# Substitutions in a minibinder against a DUF3304 protein

The starting design was a 65-residue helical minibinder, and its target was a DUF3304 domain-containing protein from *Aliidiomarina soli*.

Target sequence: MKRFSLIIALLLFASGCSSLSYDIAHQNISDQMICVEKGIWNRDIRGGGCIGAFTEEMLFPVQRLNGGRRESLPDSVGVVWTNAEDDVLEEHIPLNKEKLPKLRRGERLEFVISLTQERIHQLEVLVTSGDNVRQKKRKSMLYCADGEGMCEFLTPFTTDSYYDPDTLTDPQKEKLERQREVGEKLREG

Starting binder: GYYDPYAKYFYNFLLDNFDKMNEEMKKYARLMRRAIELFLAGKIDRKEYRKIMFKDYKKYMEAKQ

Here is the predicted structure of the unmutated complex.
């Protein structure tokens, strides 16, 4: 009885210890709108919003699909999206876990999938915390459609910039705080 | 309530940048915000929402030039 219960408890703890805290974000790097239908991370993850083009005013149109996930990472990930020609696209790519940054206490991962009108261009991962400097330094390119070493990091610079009060005016800080609050409420939904 | 984080973020982008738009851009920004409101309220489905957004965003971008 007690030995059997201990074995079950150890197996459960081992399984739970493999979980990671992570967020998923999609980025439109094309010059036309896309609409994300869903992400596929072990299961279908709700989507269906439209992401504007990469422009002067929206240099890194990155939106989180869902935040605060605490589960095992899949071996492959997928996206279903619609391009400006009304094509529904589906693509799956490997998730190379060997390239993941090591996490410190309280840190989490943010996966950023960059989409074009025709393909998944790249998958990068960043360590997220209250320290935006570490976010820039602790990142990996997990997939590049053009081949290893051919993709540049497209870090969501607006997010990094907006955590540095010396780079923003008071109206910009107020606007970003409102956007962050809306984003938090949407993820709680 | 219907939940879609991408629709809400783009709605806020349109709202927060409205004063910087020219008048033609404002026209299409208002149309897109209305489409997002209808979509989040469940009054139009995703297929109709996407058709409206692609159409009006294209016109918004043309007006920006």
């Amino acid at each position: 009885m007690k030995r059997f219960s201990l074995i079950i408890a150890l197996l459960l703890f081992a399984s739970g210890c493999s979980s990671l805290s992570y967020d998923i974000a999609h980025q439109n790097i094309s010059d036309q709108m896309i609409c994300v239908e869903k992400g596929i991370w072990n299961r279908d993850i709700r989507g269906g919003g439209c992401i504007g083009a990469f422009t002067e005013e929206m240099l890194f149109p990155v939106q989180r699909l869902n935040g605060g996930r605490r589960e095992s990472l899949p071996d492959s990930v997928g996206v279903v999206w619609t391009n400006a020609e009304d094509d529904v696209l589906e693509e799956h790519i490997p998730l190379n876990k060997e390239k993941l940054p090591k996490l410190r206490r309280g840190e989490r991962l943010e996966f950023v999938i960059s989409l074009t009108q025709e393909r998944i261009h790249q998958l990068e991962v960043l360590v997220t915390s209250g320290d935006n400097v570490r976010q820039k330094k602790r990142k990996s390119m997990l997939y590049c459609a053009d081949g290893e070493g051919m993709c540049e990091f497209l870090t969501p610079f607006t997010t990094d910039s907006y955590y540095d009060p010396d780079t923003l005016t008071d109206p910009q800080k107020e606007k970003l705080e409102r956007q962050r609050e809306v984003g938090e409420k949407l993820r709680e939904g | 309530g219907y939940y879609d984080p991408y629709a809400k973020y783009f709605y806020n982008f349109l709202l927060d940048n409205f004063d910087k738009m020219n008048e033609e851009m404002k026209k299409y920004a208002r149309l897109m915000r209305r489409a997002i409101e209808l979509f989040l309220a469940g009054k139009i489905d995703r297929k109709e929402y996407r058709k409206i957004m692609f159409k009006d965003y294209k016109k918004y971008m043309e007006a920006k030039q």

The binder lay across the target's strands and neighboring loops, mainly through helices 1 and 3. In helix 1, Y6 hydrogen-bonded to target H26 amid V36, I51 and L65, while F10 and F13 met target M33 and M58, respectively. In helix 3, F54 covered a patch around target I34 and C35, and Y57 reached the target loop at A53. Binder R50 and K64 formed salt bridges with target E37 and E57, respectively.

All structures were predicted, and each sequence change was judged by a model's assessment of the interface, without any measurement. Every step was compared with the incumbent, the best design up to that point.

## 1. D16Q and Y49S

Together, D16Q in helix 1 and Y49S in helix 3 gave a large predicted loss, so the starting design stayed. Binder D16 had no steady target contact, whereas Y49 had rested against target G49 and C50. The model could not place the variant reliably. Serine may have been too small to cover that surface, but the two substitutions were not separated.

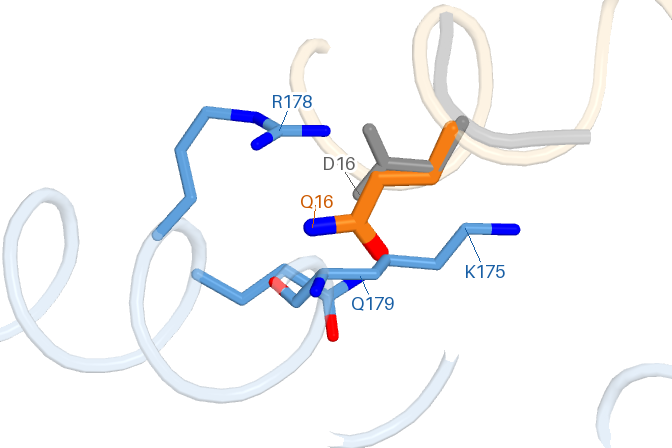
D16Q is overlaid on the earlier pose near target K175, R178 and Q179, with the old side chain gray, the new one orange and target residues blue. Only one of the repeated predictions is pictured each time, with dashes for its possible hydrogen bonds; only those that persist from model to model count as bonds in the text.

## 2. M61G

M61G in helix 3 ranked far lower and was discarded. The methionine had only grazed target T55, yet the variant had no dependable docking position. So slight a contact hardly explained this. Glycine's flexibility tends to destabilize helices, so the cost may have arisen within the binder.

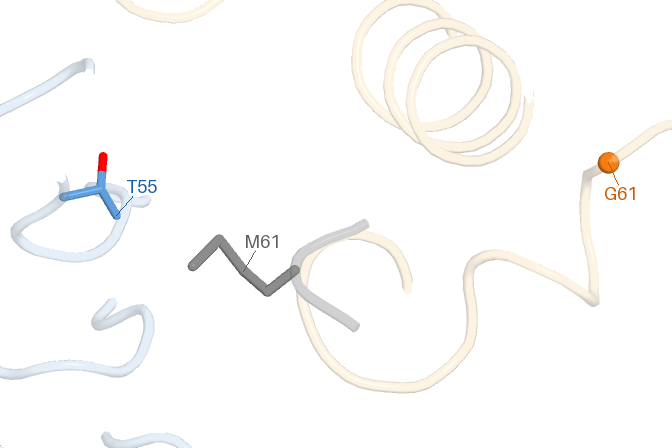
M61G is overlaid on the earlier pose beside target T55.

## 3. F13Y

With F13Y in helix 1, the binder was much less likely to bind, by the model, and phenylalanine was retained. Both rings lay against target E57 and M58, so the contacts left the result unexplained. The added hydroxyl may have been awkward to accommodate without a hydrogen-bonding partner.

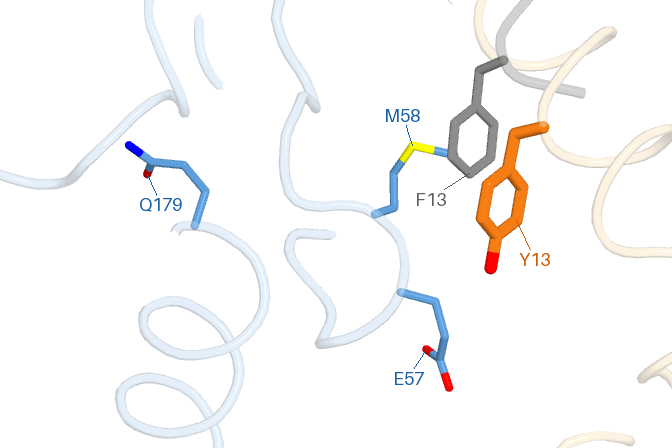
F13Y is shown with target E57, M58 and Q179.

## 4. D16E and F39Y

D16E in helix 1, combined with F39Y in helix 2, was computed to be unfavorable and was dropped. Neither acid at binder position 16 held a steady target contact. Y39 settled against target G48, which F39 had only brushed, but this closer contact brought no net benefit. Which substitution was responsible remained unclear.

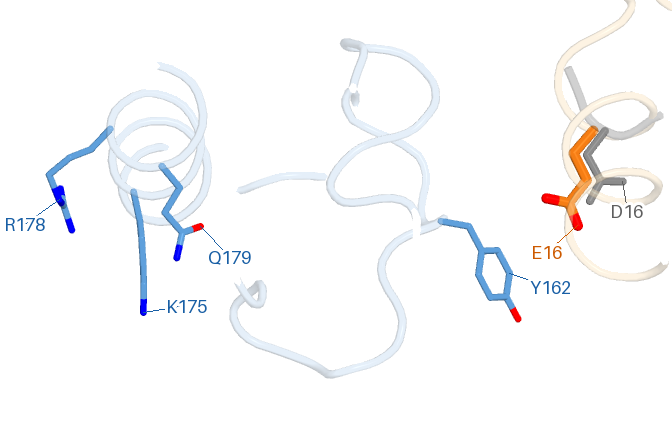
D16E is shown with target Y162, K175, R178 and Q179.

## 5. Y3E

Y3E, in the binder's N-terminal loop, left the ranking about level and was not adopted. The tyrosine's faint contact with target N66 disappeared, while binder Y9 gained one with target V62. Position 3 seemed to contribute little in this pose.

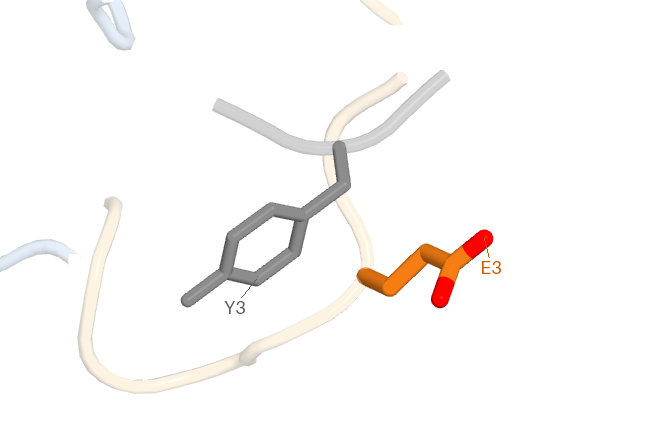
Y3E is shown with the old binder overlaid on the new pose and no target residue close enough to draw.

## 6. P5E and R50K

P5E in helix 1 and R50K in helix 3 produced a predicted gain, and the pair became part of the new incumbent. Binder P5 had skimmed target Q63 and R64, and E5 skimmed only R64. K50 preserved arginine's salt bridge to target E37 and its packing with C35 and E37, but hydrogen-bonded to T82 where arginine had simply leaned against it. Binder R46 also gained packing with target E37.

Lysine's compact charged tip may have suited the space between the acid and the threonine, although P5E could also have contributed.

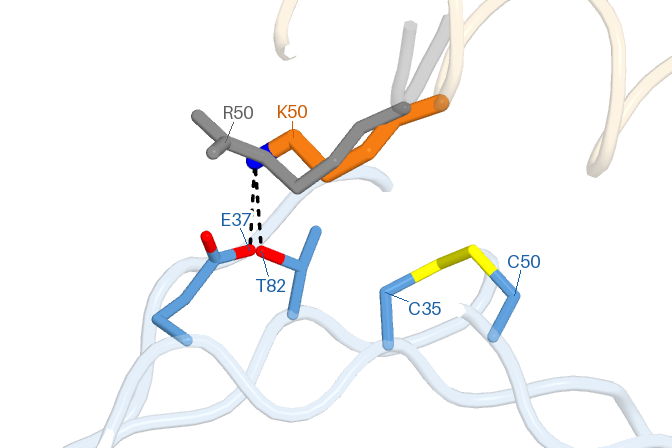
R50K is shown with target C35, E37, C50 and T82.

## 7. Y9N and F13S

The helix 1 substitutions Y9N and F13S were computed to be roughly neutral, and the incumbent stood. Binder Y9 had contacted target M58, P61, S161 and Y162, with a hydrogen bond to the S161 backbone. N9 instead hydrogen-bonded to target Q63. S13 gave up phenylalanine's contacts with target E57, M58 and Y162, and some helix 3 contacts also vanished.

The new hydrogen bond may have compensated, or these rings may have been dispensable. Either way, lost contacts did not necessarily lower the ranking.

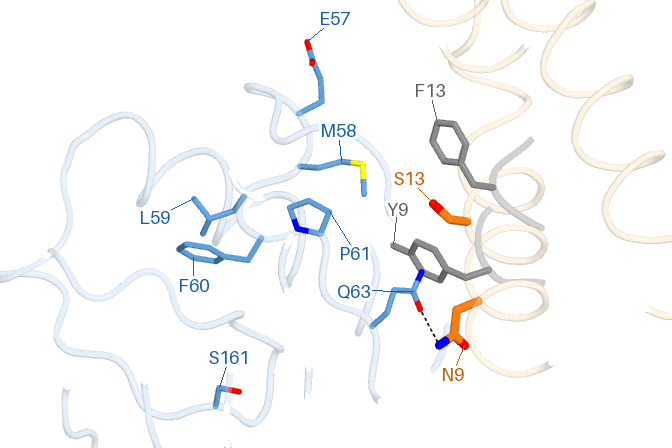
Y9N and F13S are shown with target E57, M58, L59, F60, P61, Q63 and S161.

## 8. Y57E

Y57E in helix 3 brought a large predicted loss and was rejected. The glutamate kept the contact with target M33 and the hydrogen bond to the A53 backbone, but lost the ring's packing against G52 and A53. Elsewhere, binder Y3 gained a contact while Y9, Y49 and K50 each lost some. The target loop probably needed a broad ring to cover it, which a flexible, charged side chain could not supply.

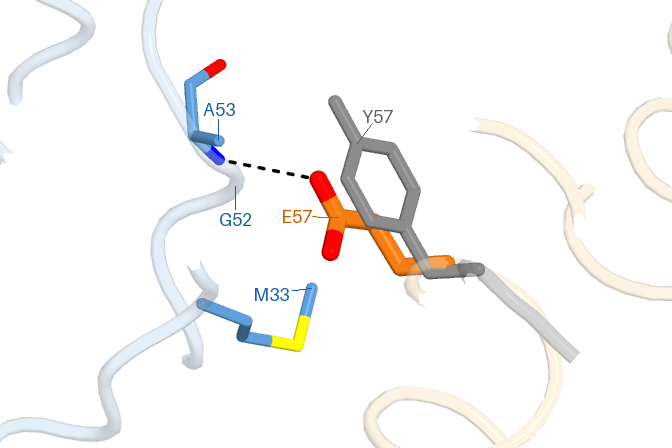
Y57E is shown with target M33, G52 and A53.

## 9. F54A and Y57K

Combining F54A and Y57K in helix 3 ranked far below the incumbent, which stayed. Binder F54 had spanned target M33, I34, C35, T82, N83 and A84, and Y57 had covered the adjoining loop. Without these rings, the binder's placement became uncertain. Loss of hydrophobic packing was a plausible cause, though the share due to F54A was unknown.

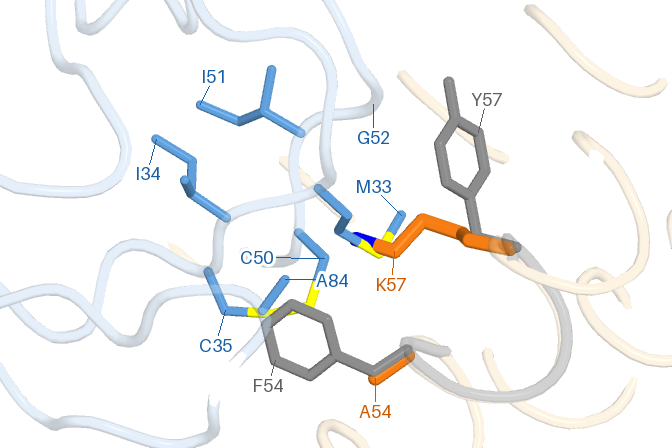
F54A and Y57K are overlaid on the earlier pose with target M33, I34, C35, C50, I51, G52 and A84.

## 10. K50M

K50M in helix 3 was computed to be strongly unfavorable, so lysine remained. No reliable complex emerged. Methionine resembles lysine in length but lacks the charged amine that had engaged target E37 and T82. This suggested that nonpolar packing alone was insufficient here.

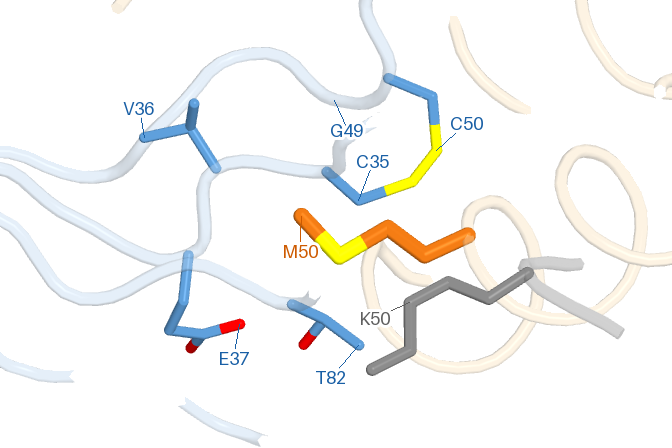
K50M is shown with target C35, V36, E37, G49, C50 and T82.

## 11. D4K and K50R

D4K in helix 1, together with the reversion K50R in helix 3, ranked much lower and was not kept. Binder position 4 had no steady target contact before or after. R50 maintained the salt bridge with target E37 but lacked lysine's hydrogen bond to T82 and packing with E37. Binder Y49 also lost its hydrogen bond to the target C50 backbone.

This agreed with a preference for lysine, but the charge reversal at position 4, near the helix's start, could also have hurt.

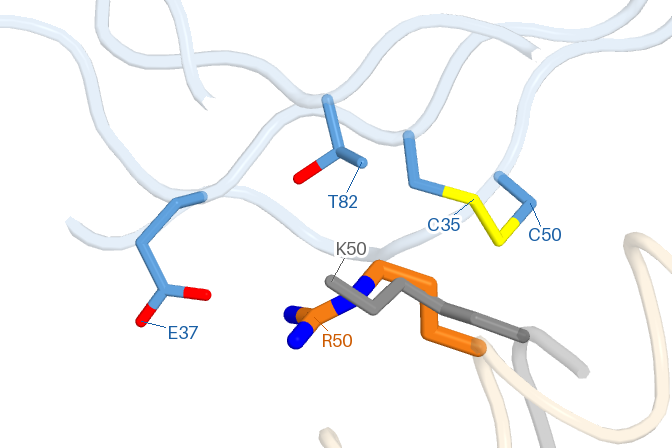
K50R is shown with target C35, E37, C50 and T82.

## 12. R46Y

R46Y in helix 3 made the design more likely to bind, by the model, and joined P5E and R50K in the incumbent. Arginine had formed a salt bridge with target E37 and hydrogen bonds to the V36 and G48 backbones. Tyrosine hydrogen-bonded to the V36 and G49 backbones and lay against E37 and G49.

The pose shifted. Binder Y3 reached target G48, while binder Y9, F13 and Y49 lost links to target S161, Y162 and C50, respectively. Glycine leaves the backbone exposed, so a flat ring with a hydrogen-bonding tip may have fitted well enough to outweigh the lost salt bridge.

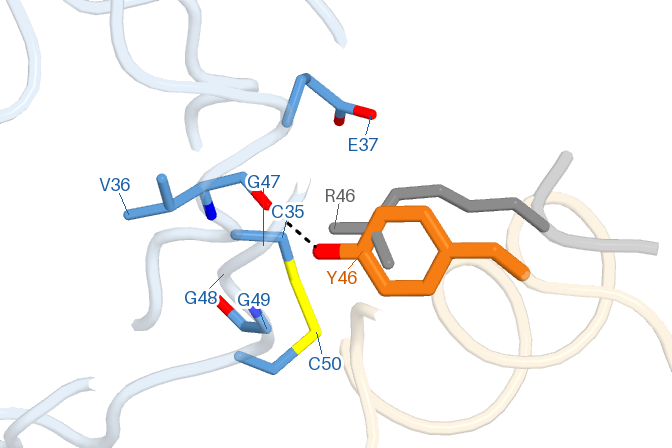
R46Y is shown with target C35, V36, E37, G47, G48, G49 and C50.

## 13. Y2A

The ranking hardly moved with Y2A in the N-terminal loop, and the incumbent was retained. Alanine still contacted target R46, as tyrosine had, although binder Y46 lost its packing with target E37. A large ring appeared unnecessary at position 2.

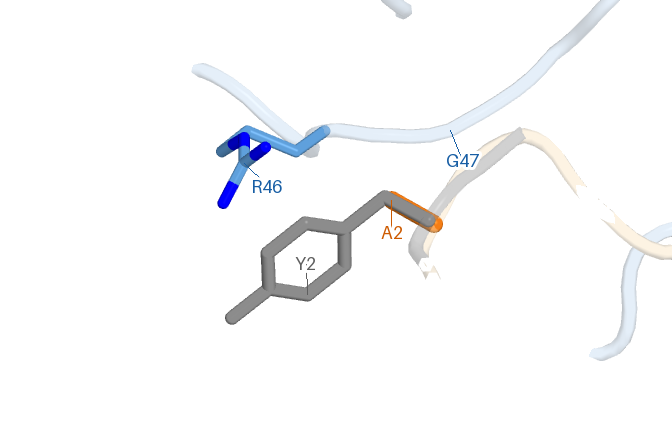
Y2A is shown beside target R46 and G47, with the old binder overlaid on the new pose.

## 14. Y6L and Y60R

A large predicted loss followed Y6L in helix 1 and Y60R in helix 3, and neither was carried forward. Binder Y6 had hydrogen-bonded to target H26 and nestled among V36, G48, G49, I51, Q63 and L65. Y60 had no steady target contact. The variant could not be positioned with confidence. Leucine lacks tyrosine's hydroxyl and ring, but this pairing could not establish their importance.

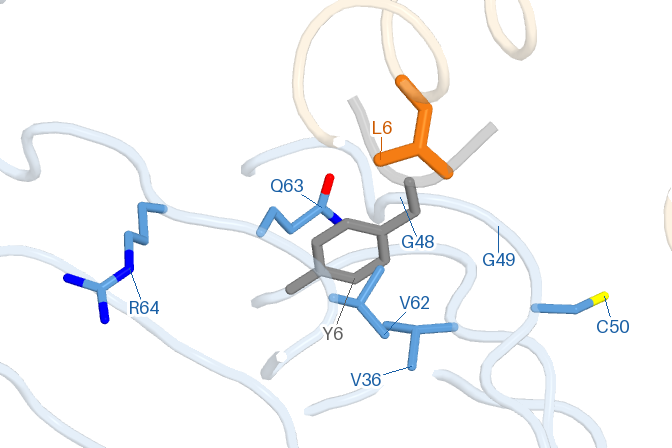
Y6L is shown with target V36, G48, G49, C50, V62, Q63 and R64.

## 15. Y60R

Y60R alone, in helix 3, also ranked far lower and was discarded. The binder again lacked a trustworthy placement, which target contacts could not explain because Y60 had no steady ones. The ring may have supported the binder's own fold. Since this substitution sufficed for a large predicted loss, the previous result could not be attributed to Y6L.

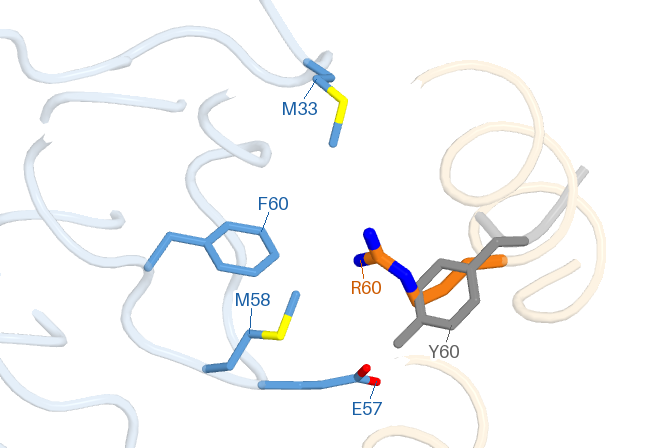
Y60R is shown with target M33, E57, M58 and F60.

## What the target wanted from a binder

The best design came from step 12 and carried P5E, R46Y and R50K. It ranked far higher than the start, and its interface was predicted with confidence.

Final binder: GYYDEYAKYFYNFLLDNFDKMNEEMKKYARLMRRAIELFLAGKIDYKEYKKIMFKDYKKYMEAKQ

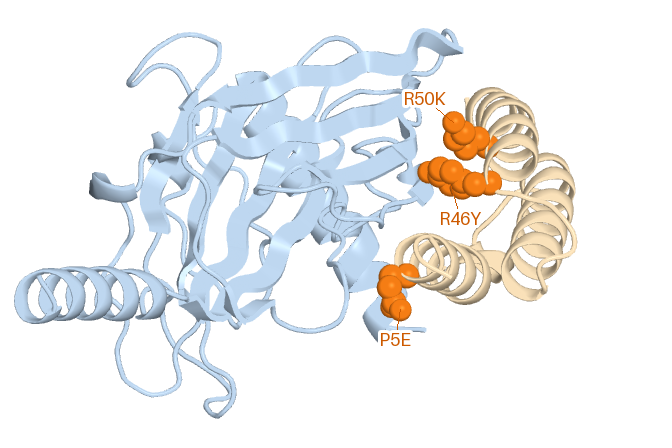
The final complex is shown with the target pale blue, the binder pale orange and the side chains that differ from the start as orange spheres.

The predictions favored aromatic coverage along helix 3, together with a well-placed positive charge. Binder position 46 preferred tyrosine against the target backbone at V36 and G49. Position 50 did best with lysine, which linked target E37 and T82, and position 57 favored tyrosine over the G52–A53 loop. Binder F54 on the patch around target C35, Y6 at target H26 and Y49 at target C50 also carried the modelled interface, though none was tested alone.

Positions 2 and 3 tolerated the smaller side chains tried, as did 9 and 13 when changed together. The predictions argued against methionine at 50, glutamate at 57 and tyrosine at 13. They also disfavored arginine at 60 and glycine at 61, where the original residues made little or no target contact but may have kept the binder in shape.